User: The target is a hemerythrin-like domain-containing protein from Bacteroidota.

Target sequence: MALKRDEALQPLSRQHHQGLLVSLFLSNGLKKGVASKPMRDFILQFWQDDLLKHFEAEEQVLVPFAKPYAILEPLITRMLLEHQQIVLLINRINNEARAEQLETIKEFADKLEQHIRFEERELFEQMQISLSAEDMSVLNFAFSAQTEKDFCVRYPDKFWE

Starting minibinder: QDEEEKRKILKKLKKLIKSQKEQLKKKGFPDFFSSKEFQEFMKDAESSGSSSSSSIKKLLKKAKKFIQKALDALRLIRKQQVLNSQ

Backbone model:
């Protein structure tokens, strides 16, 4: 009896699956002793190609529909805070000296996974309960039905293998 | 029926576009949505209650296009702001 994700949110959930793979692959790289540079380059490319537009879609499309529902307010607040925290980690990874990058990479991988699980398990579940069918239809129309190519499949340096 | 559902969707998409316009204004792009094409779209969307089915489909397609353009712009602005911090 697994709940199926509403069609309107499926594009975002597919992007979440890629994010969970990013987190897993970073964790595997850390366990294998991979140098920080290939993992840093991977994170920065993921941000630029996929994660940034994922955050913008959530912030600029989902949030306006969540505002009328008081039950969603604390979940949206948490989402926005965690987006800022993840962006700060990306900024640190981009700017830090190499010696500190492995710790920041670990923090990013852990935070990304926790954040995605929060969005799937709490935010998206409550949105499906709270938003009207009409709101969900508008979201479905606003998000392109076709997802982009899978980031982890496209990325050439498979350091985690 | 199906037409009425599409009109309701178009009305809410118009609200979303207005929200995106305000965000772009706050980010220093008050004239992002100032093209002749956009102005015509907003006028047509405001009168959509009397529009034919094929007109509503065209308006929905245009709304999706404007939403995507705004999202692309907001992504680019944020990308520059995040990675250019001091």

All structures and binding outcomes here are computed predictions, with no laboratory measurement behind them.

What happens with E5Q in the binder's first helix and I67H in its third?

Reply: The variant ranks level with the starting design, which remains the working design. Q5 only grazes the target's S137, as E5 did. H67 reaches the target's A142, where isoleucine had no steady contact, while the binder's L71 trades the target's V61 for E56. These shifts bring no net benefit.

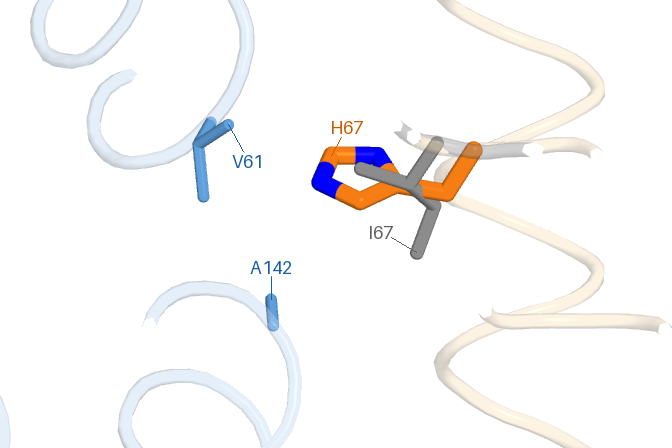
I67H near the target's V61 and A142, with the old side chain gray, the new one orange and target residues blue. Dashes in these pictures mark polar contacts in a single prediction; the discussion ignores those that don't recur across predictions.

User: What about K61I and V82S, both in the third helix?

Reply: Predicted affinity decreases, so neither swap is kept. I61 loses lysine's faint contact with the target's F141. V82 sat against the target's W47 and V87; serine keeps W47 and hydrogen-bonds to it, but loses V87. Giving up nonpolar contact may be the cost, though the two swaps cannot be separated.

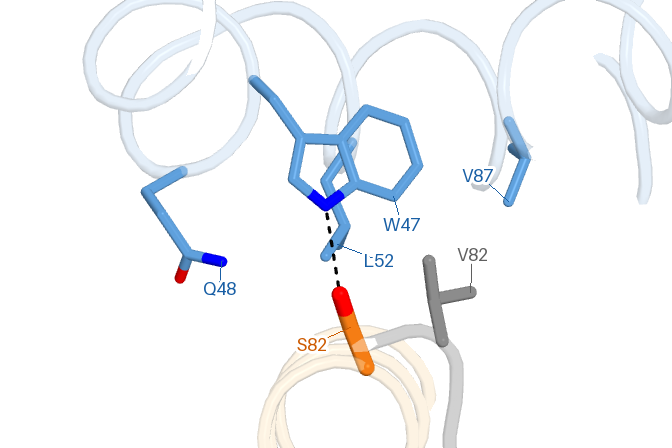
V82S with the target's W47, Q48, L52 and V87.

User: And K57Y, earlier in that helix?

Reply: The prediction is essentially unchanged. Neither lysine nor tyrosine holds a steady contact with the target, so the ring appears to add nothing.

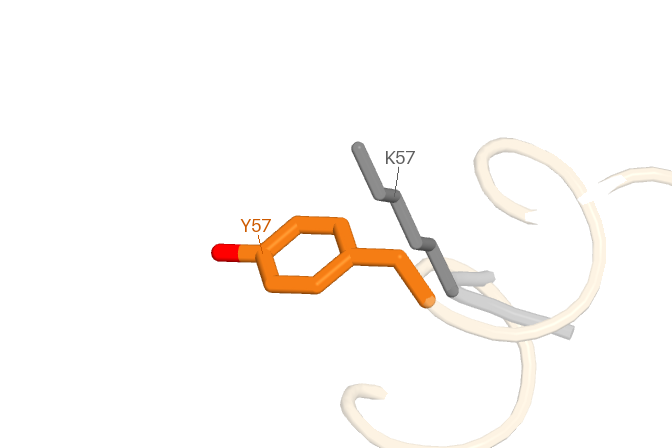
K57Y, with no target residue close enough to draw.

User: How does K61R fare?

Reply: It ranks about the same. Arginine keeps the positive charge but loses the light touch on the target's F141, which suggests that contact matters little.

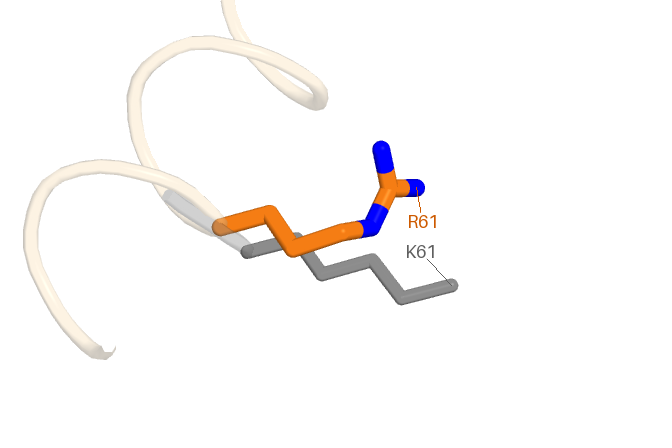
K61R, with no target residue in drawing range.

User: What does L13I do in the first helix?

Reply: Predicted affinity holds steady, and leucine stays. Both side chains rest on the target's V138 and F141, so this nonpolar patch seems to accept either shape.

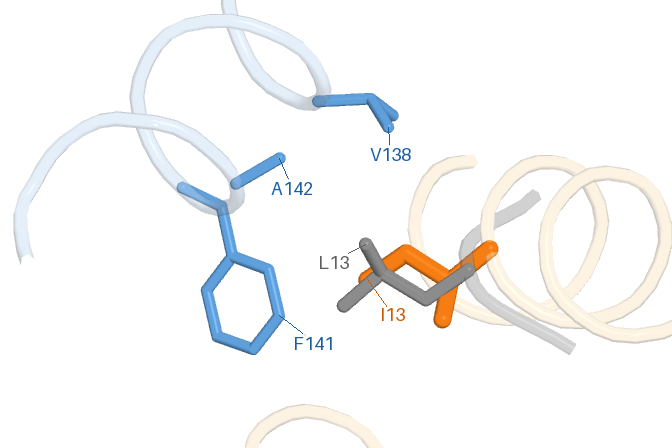
L13I beside the target's V138, F141 and A142.

User: And Q20E, further along that helix?

Reply: The variant comes out far behind in the prediction and is dropped. Glutamine only brushed the target's Q60 and V61. With glutamate, the complex has no reliable modelled arrangement, so its contacts are unknown. A negative charge may be unwelcome near the target's acidic E56 and E59, but that is an inference.

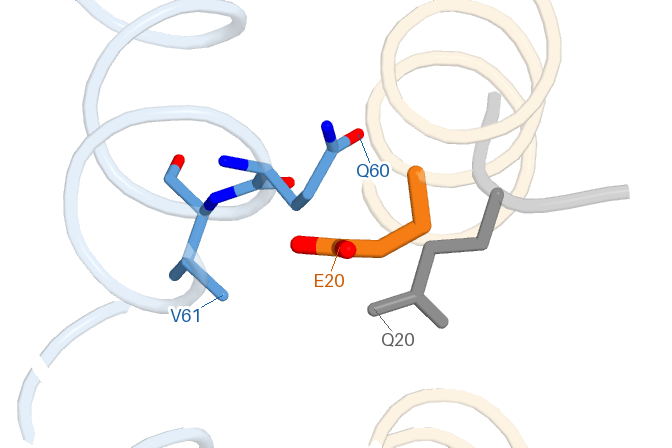
Q20E, laid onto the earlier design's pose, with the target's Q60 and V61.

User: What about L71R in the third helix?

Reply: It ranks lower, so leucine stays. L71 lay against the target's Q60 and V61. Arginine keeps V61, reaches the target's A57 and forms a salt bridge with its E56, but the binder's R78 loses its own bridge to E56. The two arginines may compete for one partner, and a partly nonpolar site probably suits leucine better.

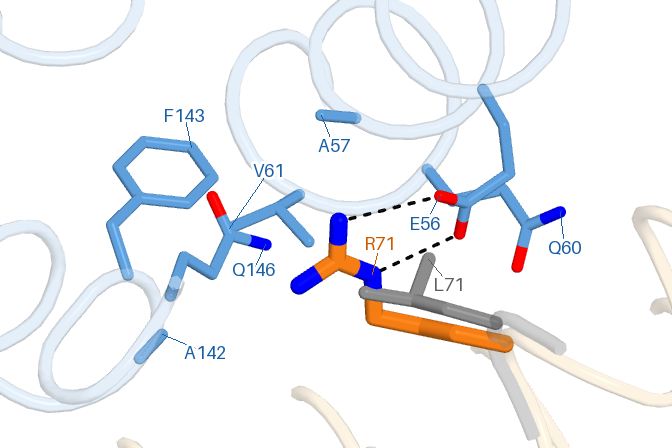
L71R among the target's E56, A57, Q60, V61, A142, F143 and Q146.

User: What happens with R78T, two turns further on?

Reply: Predicted affinity falls, and the swap is rejected. R78 formed salt bridges with the target's E56 and E59. The variant's placement is too uncertain to read contacts from, but a short, uncharged threonine cannot make those bridges, which plausibly explains the loss.

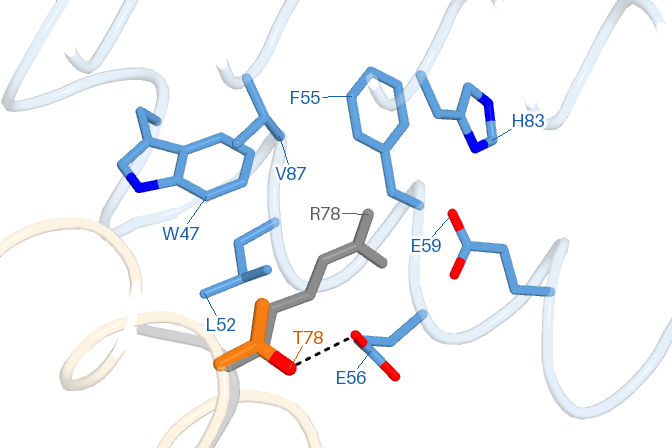
R78T with the target's W47, L52, F55, E56, E59, H83 and V87.

User: How does Q20H fare?

Reply: This variant comes out ahead in the prediction and becomes the working design. Where glutamine barely reached the target, histidine hydrogen-bonds to the backbone of the target's Q60. The binder's R78 also settles against the target's L52. Histidine can donate a hydrogen bond to a backbone carbonyl, whereas charged glutamate cannot, which may help explain their opposite outcomes.

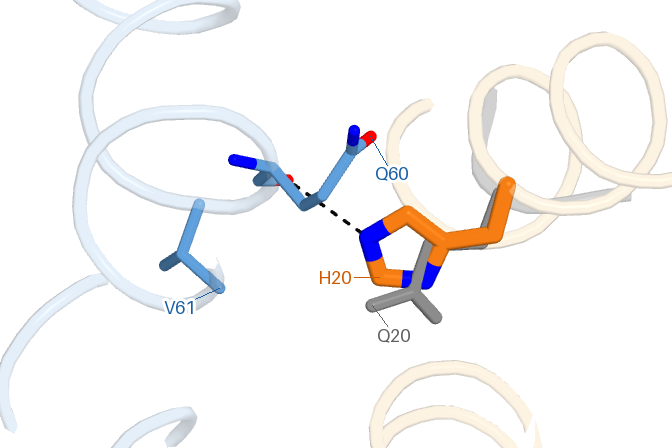
Q20H next to the target's Q60 and V61.

User: What about Q68D together with R75A, in the third helix?

Reply: Predicted affinity increases, and both join H20 in the working design. D68 gives up glutamine's hydrogen bond to the target's S144 and has no steady contact. A75 still meets the target's L52 and K53, but no longer E56. The binder's L71 gains the target's E56 and A57, and its I9 replaces L13 against the target's F141.

Less bulk may let the helix sit closer, and less positive charge may suit the target's K53. Neither swap can be credited alone.

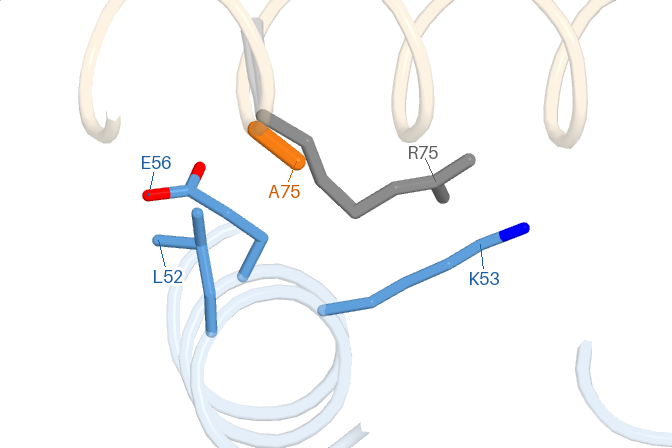
R75A with the target's L52, K53 and E56.

User: And K64A, in the same helix?

Reply: It ranks higher and is carried forward. Lysine only skimmed the target's F141, A142 and S144; alanine skims these and A145. Elsewhere, the binder's K12 loses the target's F65, and its V82 loses the target's W47. The contacts do not explain the gain, though alanine favors helices and may fit more easily than a long, charged side chain.

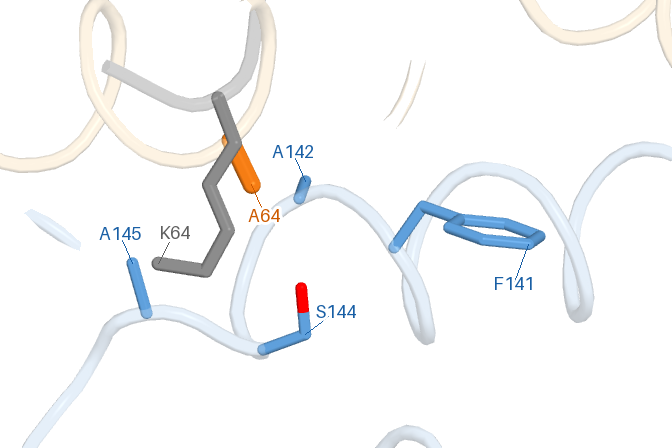
K64A near the target's F141, A142, S144 and A145.

User: What does L74F do, further down that helix?

Reply: The variant ties with the working design in the prediction, so leucine remains. Phenylalanine lies on the target's E56 and Q60, just as leucine did. The binder's H20 and Q23 pick up contacts with that same Q60, without apparent benefit.

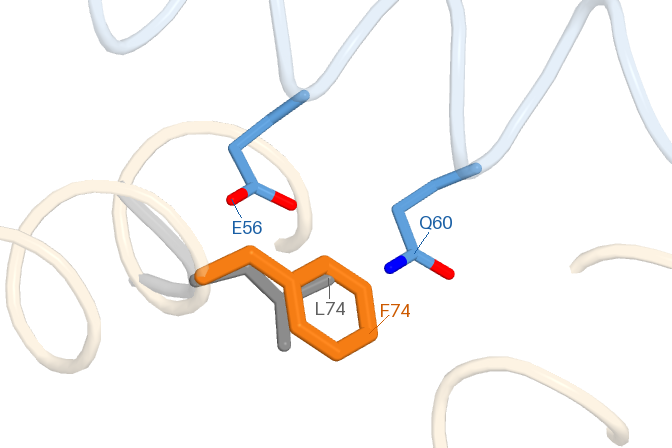
L74F against the target's E56 and Q60.

User: What about reversing a third-helix charge with K65E?

Reply: Predicted affinity barely moves, and lysine stays. Either side chain only grazes the target's A145, so charge seems unimportant at this edge of the interface.

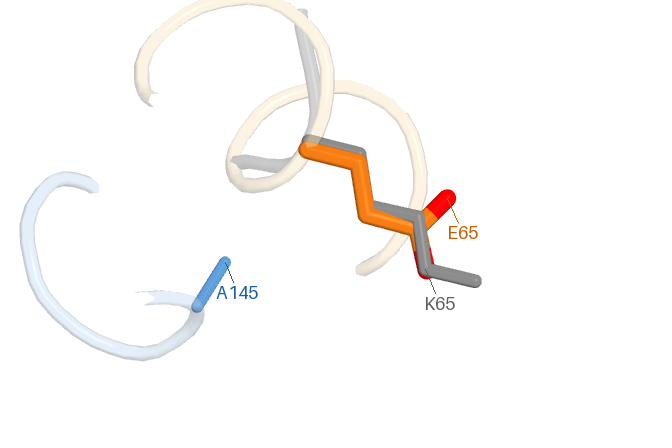
K65E beside the target's A145.

User: And A45T, in the second helix?

Reply: The ranking is much the same, and the swap is left out. Neither residue steadily touches the target. The binder's V82 regains the target's W47, as it did with K65E, again to no clear effect.

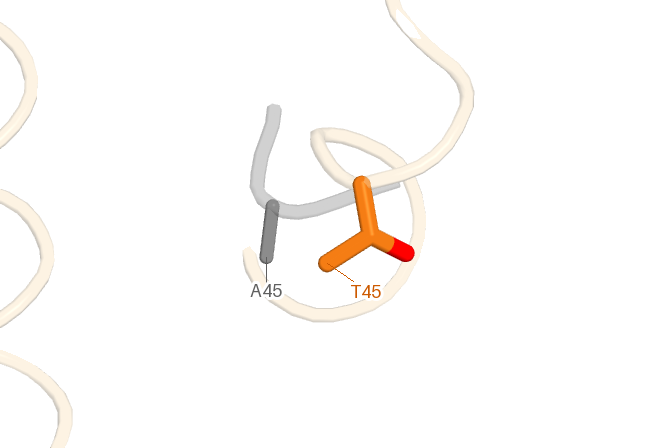
A45T, with no target residue near enough to show.

User: What happens when K57Y and L74F are combined?

Reply: The pair comes out even in the prediction, and neither is adopted. Y57 now rests on the target's F141, which lysine did not, while F74 keeps leucine's contacts with the target's E56 and Q60. An added aromatic contact does not necessarily improve a design.

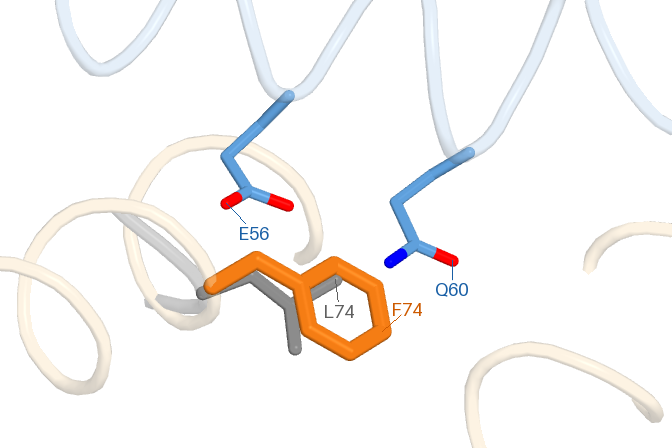
L74F in the paired variant, with the target's E56 and Q60.

User: How does I9A fare in the first helix?

Reply: Predicted affinity stays about the same, so isoleucine remains. I9 covered the target's S137, V138 and F141, while alanine keeps only F141. The lost contacts appear dispensable, perhaps because the binder's K12 and L13 also cover the target's V138.

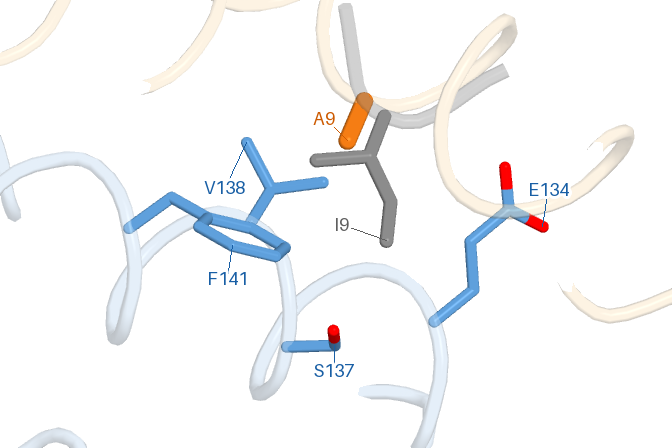
I9A with the target's E134, S137, V138 and F141.

User: Which design is best overall, and what does this target want from a binder?

Reply: The working design with Q20H, K64A, Q68D and R75A is best. It ranks far higher than the start and has a confidently predicted interface.

Final sequence: QDEEEKRKILKKLKKLIKSHKEQLKKKGFPDFFSSKEFQEFMKDAESSGSSSSSSIKKLLKKAAKFIDKALDALALIRKQQVLNSQ

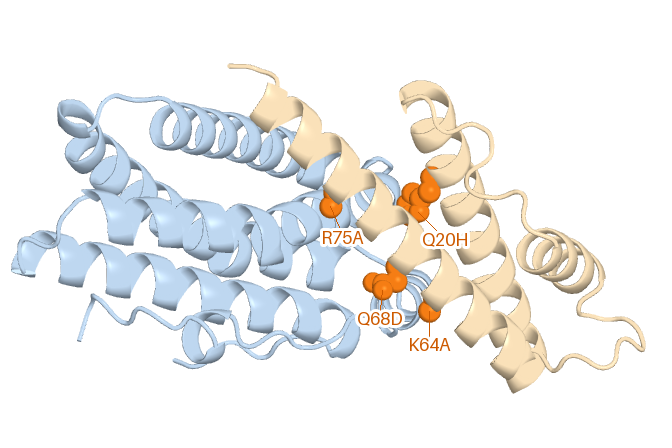
The final complex, with the target pale blue, the binder pale orange and the side chains that differ from the start as orange spheres.

The predictions favor a binder that meets the target with its first and third helices. The clearest preferences are histidine at binder position 20, bonding to the backbone of the target's Q60; leucine at 71, against the target's A57, Q60 and V61; and arginine at 78, bridging the target's E56 and E59. Alanine is favored at 64, as is the pairing of D68 with A75. In the final model, the binder's D68 and D72 both form salt bridges with the target's K53.

The binder's nonpolar I9, L13 and L60 cover the target's V138 and F141 region, with some freedom of shape at 9 and 13. Its L16 lies on the target's V61, P64 and F65, and its K12 pairs with the target's E134 and D135, though L16, L60 and K12 were never varied.

The predictions argue against glutamate at 20 above all, and also against arginine at 71, threonine at 78 and the combination of I61 with S82. They show no reward for adding aromatic bulk at 57 or 74.